# Side-chain requirements of a minibinder against holo-[acyl-carrier-protein] synthase

The target was holo-[acyl-carrier-protein] synthase from Aquificota: MRLYTGIDIVENKRIENALKRYGDTFLRKIFTEREIGYCKNKKMMIECFSARFAAKEAFIKAYYQAFGKKLKYKDIEITGKQGEPAEILLHPSFQDRESSLNPENISLSISHEKNYSVAIVIIYL

The starting design, an 86-residue minibinder, was: MDELADEYFDAVFDAETMEEIKELAEEFVERVQEEYGGIDRSKLKEVAEAFLFAVDFVLNSDGSFLDDDDEEIEEEIRRLIKDVIR

A model of the two together, with the target as the first chain:
């Protein structure tokens, strides 16, 4: 069994500034429509987007380490449900058949506070 | 956002390496030079600012998927874009 890791930290203010300047144009470059719809309904909207961005970055790093392939932000969706852990959903067209990736082999943990969001992803094969 | 600005915004977020972003900046400079007098200066400034914003965002992300850490290439990218609006 091999472990592949990615970690990322995001200053929430950077996401807030991008939203102020470019709004939905910015969001649609990074987030799926489901992620946008979910986060826009949250009181902590900026933190919601920041956490998902950190998770995507962490997963991109871990995925590249494992498979040598660079994912785009919108190939990845961070699912969310209040009171439950977030999960990573990878677009099926990017599933590597030679190195099958089972959702059970992906571990995501997110932590955040007022100013920062951090995510760690572990892929174990 | 202007269609051209959106084009560069998208391309930066899709880039896999710093060298790809540098090539985008070089293409931007060439496009502006070839269209001398054909692009409104305020529209040109909007495009350059959106391009630079995307570059700053992607290159300053701790979790960037770009694998080049060459500060010289980063500075060149920013210089190319900024010089367009001077």
């Amino acid at each position: 069994m091999r472990l592949y890791t990615g970690i990322d930290i995001v200053e929430n203010k950077r996401i807030e500034n991008a939203l102020k300047r470019y709004g939905d144009t910015f969001l649609r470059k990074i987030f799926t429509e489901r992620e946008i719809g979910y986060c826009k309904n949250k009181k902590m909207m900026i933190e919601c987007f920041s956490a998902r961005f950190a998770a995507k970055e962490a997963f991109i790093k871990a995925y590249y380490q494992a498979f040598g392939k660079k994912l785009k932000y919108k190939d990845i969706e961070i699912t969310g449900k209040q009171g439950e852990p977030a999960e990573i959903l990878l677009h099926p067209s990017f599933q590597d058949r030679e190195s099958s990736l089972n959702p059970e082999n992906i571990s995501l943990s997110i932590s955040h506070e007022k100013n920062y969001s951090v995510a760690i992803v572990i892929i174990y094969l | 956002m202007d269609e051209l600005a959106d084009e560069y915004f998208d391309a930066v977020f899709d880039a896999e390496t710093m060298e790809e972003i540098k090539e985008l900046a070089e293409e931007f400079v060439e496009r502006v030079q070839e269209e001398y007098g054909g692009i409104d200066r305020s529209k040109l400034k909007e495009v350059a600012e959106a391009f630079l914003f995307a570059v700053d965002f992607v290159l300053n992300s701790d979790g960037s998927f770009l694998d080049d850490d060459d500060e010289e290439i980063e500075e060149e990218i920013r210089r190319l874009i900024k010089d367009v609006i001077r």

The site was largely helical. On the target, Ile15, Ala18, Tyr22, Phe26, Ile30 and Phe53 formed a mostly nonpolar surface bordered by Arg14, Arg21 and Lys29, while a neighbouring region included Glu57, Ile60, Lys61, Tyr64, Lys70 and Tyr73. The binder met this site with helix 1, helix 3 and the loop following helix 3.

Every structure and binding outcome described here was computed, and none was measured. Each variant carried one replacement and was compared with the baseline, the best design up to that point.

## Aromatic residues of helix 1 and the loop

With methionine in place of Phe13, the binder was predicted to bind more weakly than the starting design. The original ring, on helix 1, had rested against the target's Phe26, Lys29, Ile30 and Tyr73. The variant could not be placed reliably, but the result suggested that a flexible nonpolar chain was an imperfect substitute for a flat ring.

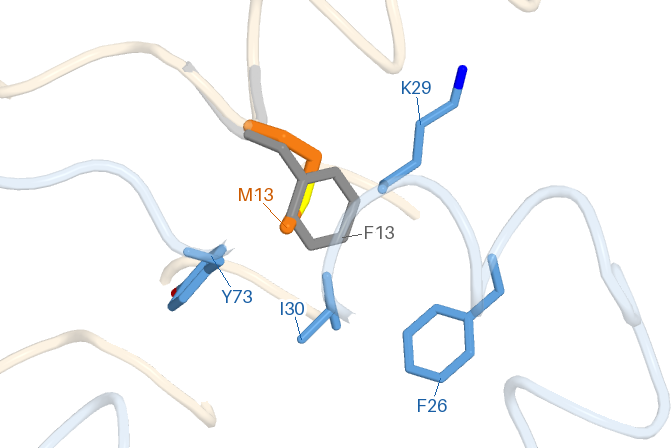
Methionine (orange) in place of Phe13 (gray), laid onto the earlier pose, with target Phe26, Lys29, Ile30 and Tyr73 in blue. The close-ups each come from a single predicted structure, whose polar contacts are dashed; a bond that most other predictions lack is treated as absent in the text.

Asparagine in place of Phe13 also weakened predicted binding. Again no dependable pose emerged, although a short polar amide would plausibly be a poor partner for the target's Phe26 and Ile30.

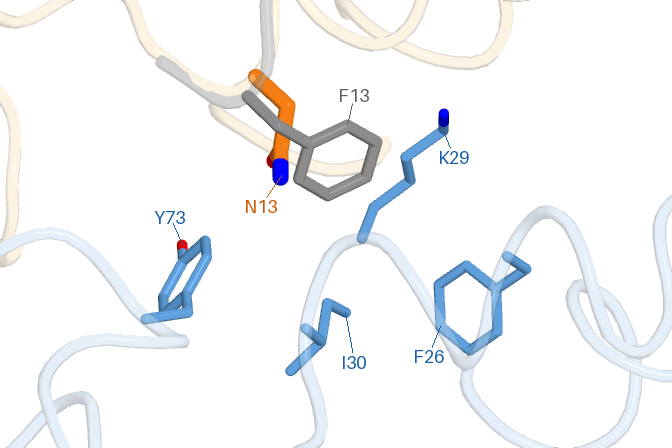
Asparagine in place of Phe13, laid onto the earlier pose beside target Phe26, Lys29, Ile30 and Tyr73.

Tyrosine in place of Phe65, in the loop, left predicted binding about the same, and phenylalanine was retained. It had touched the target's Ile60 and Lys70, whereas tyrosine found no lasting partner. The loop also lost both a backbone hydrogen bond from Gly63 to target Asp8 and the close approach of Asp62 to that same acid, changes that may have offset each other.

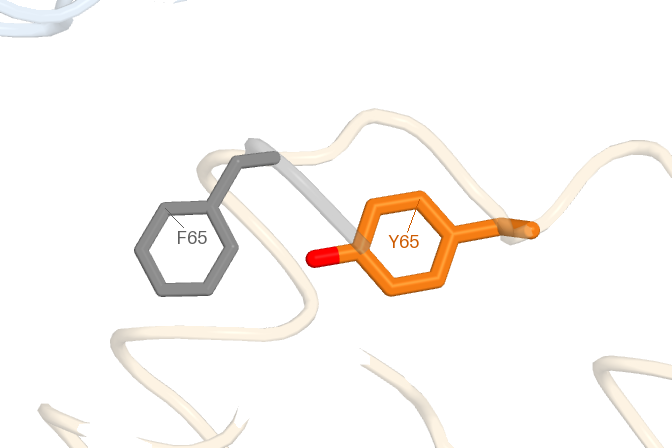
Tyrosine in place of Phe65, with the old binder laid onto the new pose and no target residue near enough to draw.

A variant with arginine in place of Phe9 was predicted to bind far more weakly. This helix 1 ring had lain against the target's Tyr22 and Lys29, and without it the binder's position became uncertain. Arginine probably sacrificed nonpolar packing while bringing a positive charge close to that lysine.

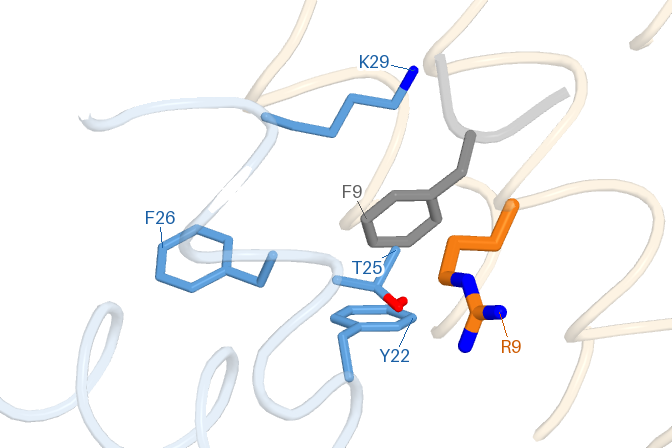
Arginine in place of Phe9, with target Tyr22, Thr25, Phe26 and Lys29.

Valine in place of Phe13 gave far weaker predicted binding and no trustworthy pose. Though nonpolar, valine was probably too short to span the surface from target Phe26 to Tyr73, and its branching near the backbone is less suited to a helix.

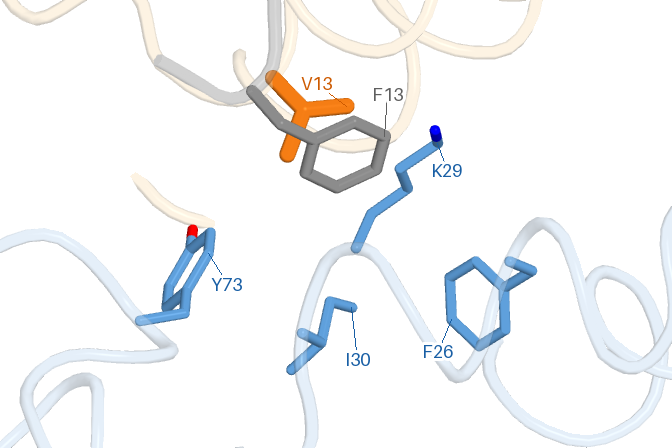
Valine in place of Phe13, laid onto the earlier pose among target Phe26, Lys29, Ile30 and Tyr73.

## The surface around target Arg21 and Tyr22

With valine in place of the binder's Phe53, on helix 3, the design was predicted to bind far more tightly and became the baseline. Valine preserved the ring's contacts with target Ala18, Arg21 and Tyr22 and also reached Asn17. Target Tyr22 gained a hydrogen bond with the backbone of binder Ala50 and contact with binder Ala54, suggesting that the smaller side chain let the helix settle closer. Elsewhere in the binder, Asp14 formed a salt bridge to target Lys29 as Asp6 lost one, and Met1 left target Tyr22 and Thr25.

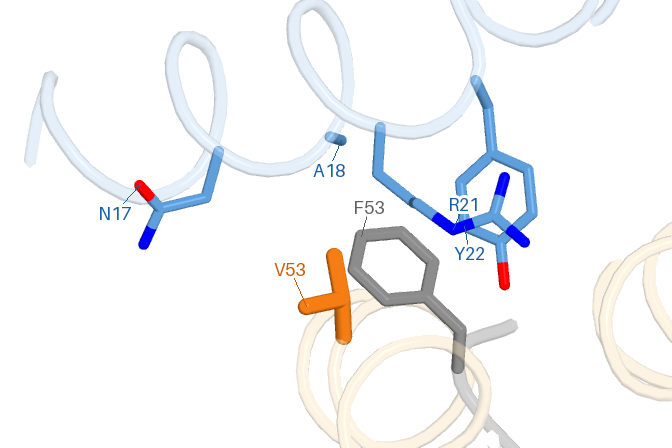
Valine in place of binder Phe53, with target Asn17, Ala18, Arg21 and Tyr22.

Against this new baseline, leucine in place of Ala5 made predicted binding far weaker. Alanine, on helix 1, had only grazed target Tyr22. Leucine pressed against it, and binder Phe57 reached target Ile30, but binder Val53 lost target Ala18. The added bulk may have disturbed the seating of helix 3.

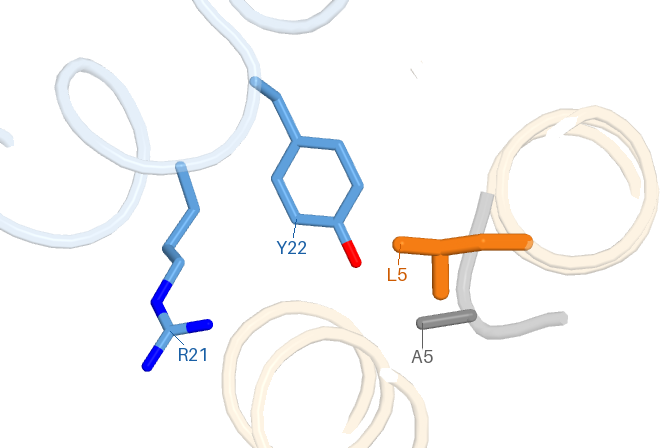
Leucine in place of Ala5, beside target Arg21 and Tyr22.

The variant with serine in place of Ala50 was likewise predicted to bind far more weakly. Serine kept the backbone hydrogen bond to target Tyr22 and added packing there, but binder Val53 lost target Asn17 and Ala18. Among other shifts, binder Phe13 exchanged target Phe26 for Tyr73, and binder Asp62 approached the like-charged target Glu57. There was apparently little tolerance here even for a hydroxyl group.

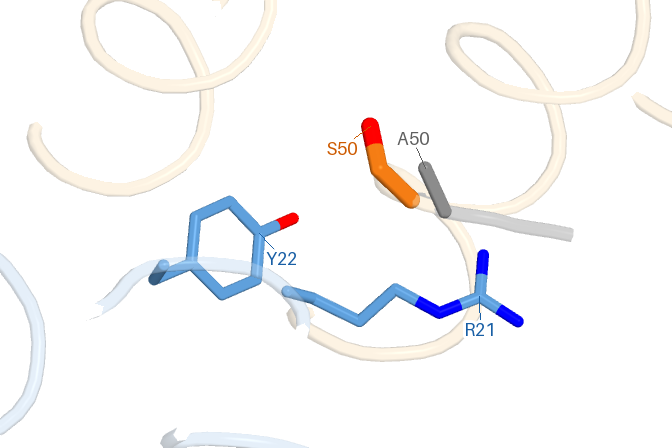
Serine in place of Ala50, beside target Arg21 and Tyr22.

Aspartate in place of Glu46, on helix 3, led to weaker predicted binding. Glutamate had made no persistent contact, whereas the shorter acid formed a salt bridge with target Arg21. The contacts therefore did not explain the result.

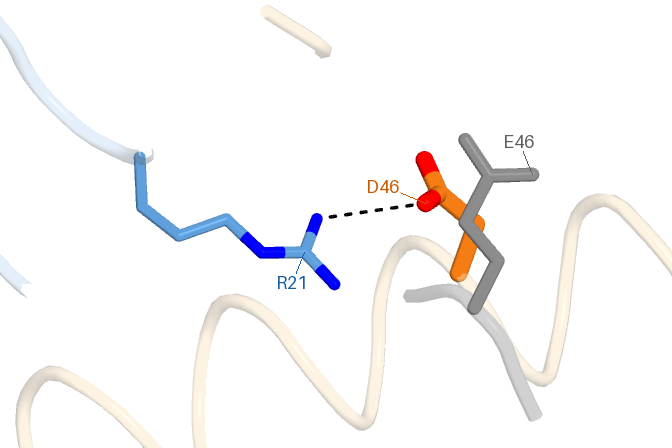
Aspartate in place of Glu46, with target Arg21.

## The end of helix 3 and target Arg14

With threonine in place of Phe57, the binder was predicted to bind far more weakly. Phenylalanine had nestled against the target's Arg14, Ile15, Phe26 and Phe53, with a backbone hydrogen bond to the arginine. The variant had no reliable pose, presumably because a small, partly polar residue could not fill that space.

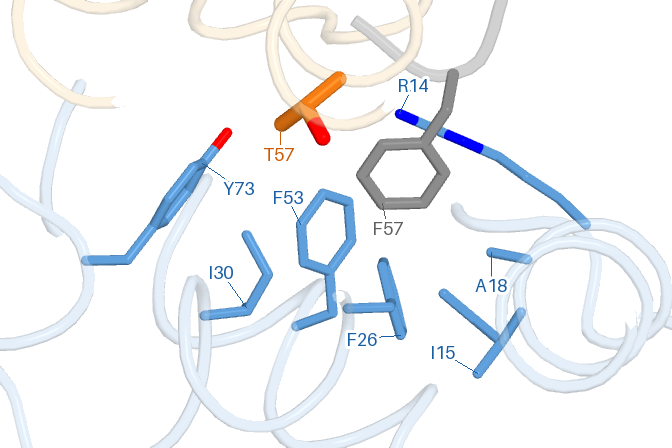
Threonine in place of Phe57, with target residues including Arg14, Ile15, Phe26, Ile30 and Phe53.

Predicted binding weakened with glycine in place of Ser61, at the start of the loop. Serine had hydrogen-bonded to target Arg14, while glycine only brushed that residue and target Glu57. Binder Ser64 also lost its backbone hydrogen bond to target Lys70, although binder Phe57 gained target Ile30. Both the missing hydroxyl and a more flexible loop may have contributed.

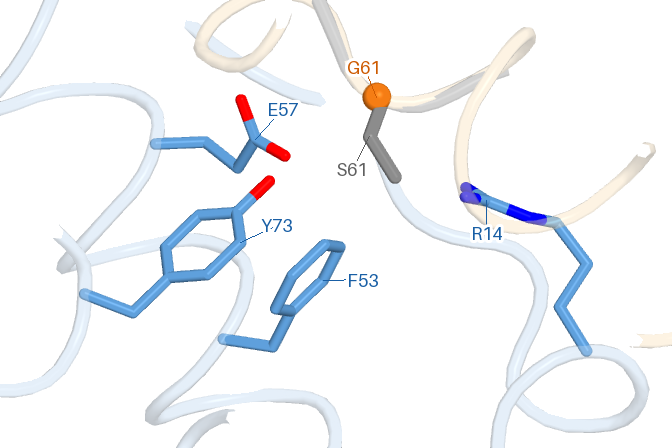
Glycine in place of Ser61, with target Arg14, Phe53, Glu57 and Tyr73.

Glutamate in place of Asn60 produced a variant predicted to bind far more weakly. Where asparagine had simply leaned on target Arg14, glutamate made a salt bridge and a backbone hydrogen bond. However, the binder's Asp10, Phe13 and Val53 lost their respective salt bridge or packing with target Lys29, Phe26 and Asn17, and binder Asp62 neared target Glu57. This rearrangement seemed to outweigh both the new charge pair and some fresh packing on target Ala18 and Tyr73.

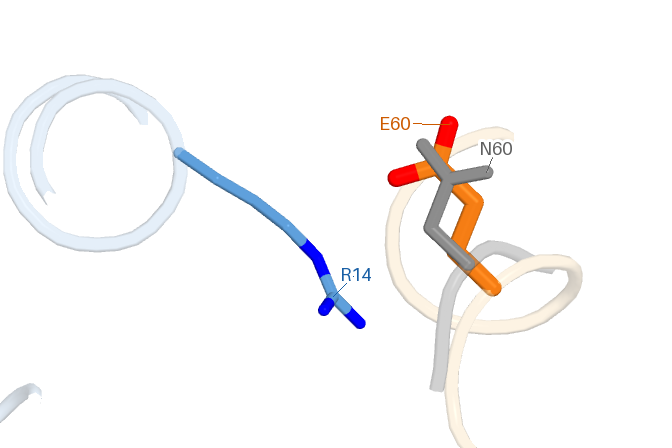
Glutamate in place of Asn60, with target Arg14.

## The loop and the adjoining nonpolar surface

With lysine in place of Ser64, the design was predicted to bind more tightly, and this replacement joined Val53 in the baseline. Serine had hydrogen-bonded to target Tyr73 and, through the backbone, to target Lys70. Lysine instead lay against the tyrosine, while contact with target Ile30 passed from binder Phe13 to Phe57. Its long, positively charged side chain may have suited the aromatic ring better than a small hydroxyl did.

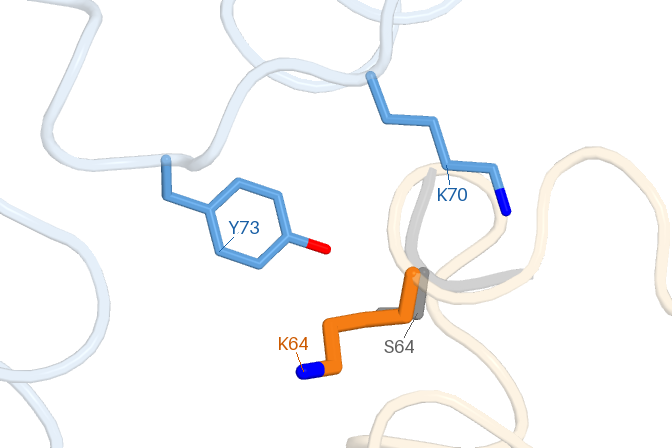
Lysine in place of Ser64, with target Lys70 and Tyr73.

Leucine in place of Phe57 made predicted binding far weaker than that of the updated baseline. Leucine still touched the target's Phe26 and Phe53, but no longer Arg14, Ile15 or Ile30. Binder Phe13 traded target Phe26 for Tyr73, binder Lys64 left that tyrosine, and binder Ser61 lost its hydrogen bond to target Arg14. Nonpolar character alone thus appeared insufficient without the breadth of the ring.

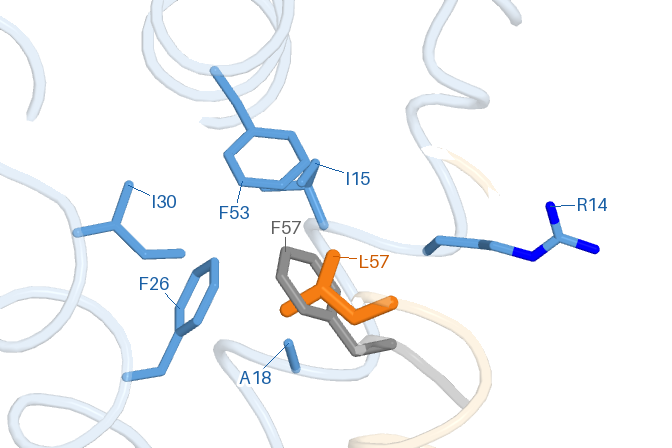
Leucine in place of Phe57, with target Arg14, Ile15, Ala18, Phe26, Ile30 and Phe53.

A variant carrying tyrosine in place of Gly63 was predicted to bind more weakly. The glycine's backbone hydrogen bond to target Glu57 disappeared, and tyrosine made no stable contact in return. Along the loop, Lys64, Leu66 and Asp67 lost their interactions with target Tyr73, Ile60 and Tyr64, respectively. Glycine may have permitted a turn that the larger residue could not adopt.

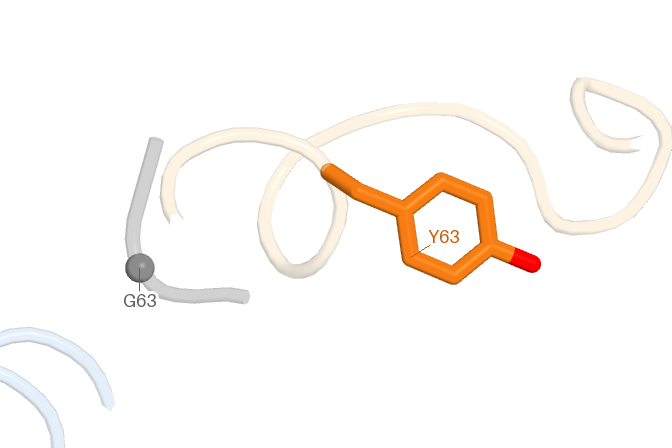
Tyrosine in place of Gly63, with the old binder laid onto the new pose and no target residue near enough to draw.

Isoleucine in place of Leu66 left predicted binding essentially unchanged and was not carried forward. It retained the target's Lys61, Tyr64 and Lys70 as neighbours but lost Ile60. Binder Lys64 also parted from target Tyr73, and binder Asp67 from target Tyr64, suggesting that these contacts were dispensable and that ring packing alone did not explain the earlier benefit of lysine.

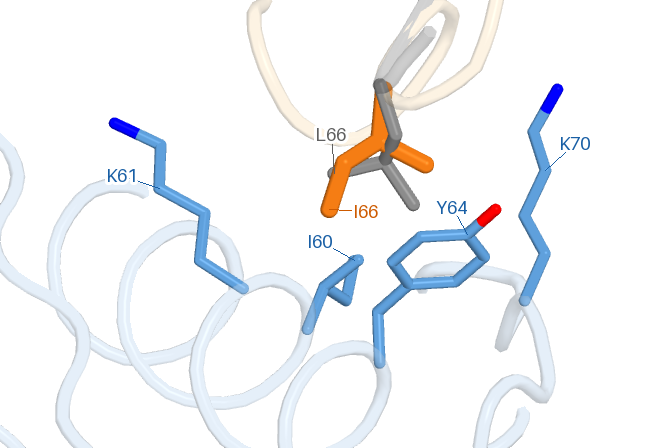
Isoleucine in place of Leu66, with target Ile60, Lys61, Tyr64 and Lys70.

## The interface as a whole

The best design combined valine in place of Phe53 with lysine in place of Ser64 and was predicted, with a confidently modelled interface, to bind far more tightly than the start: MDELADEYFDAVFDAETMEEIKELAEEFVERVQEEYGGIDRSKLKEVAEAFLVAVDFVLNSDGKFLDDDDEEIEEEIRRLIKDVIR

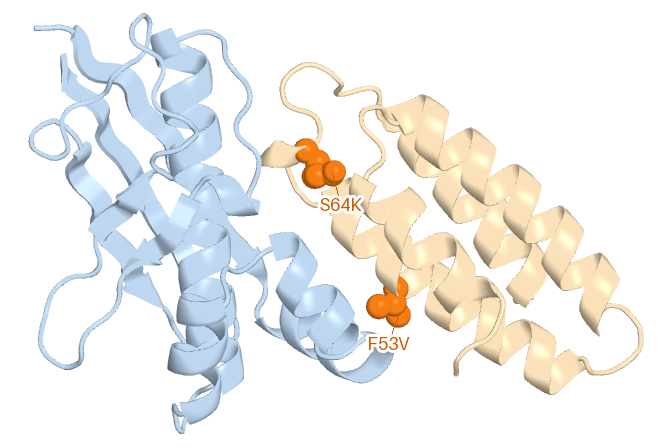
The final complex, with the target pale blue, the binder pale orange and binder Val53 and Lys64 as orange spheres.

The predictions favored phenylalanine at binder positions 9, 13 and 57, covering the nonpolar surface around target Phe26; every replacement tried there fared worse. Facing target Ala18 and Tyr22, they favored small nonpolar residues, with alanine at binder positions 5 and 50 and valine at 53. At the edge, binder Asp6 paired with target Arg21, and binder Asp10 and Asp14 with target Lys29, although these acids were never varied.

In the binder's loop, the predictions favored serine at 61, glycine at 63 and lysine at 64, while tolerating conservative replacements at 65 and 66. They argued against removing the central rings, crowding target Tyr22, or introducing aspartate at binder position 46 or glutamate at 60, where new salt bridges came with weaker predicted binding.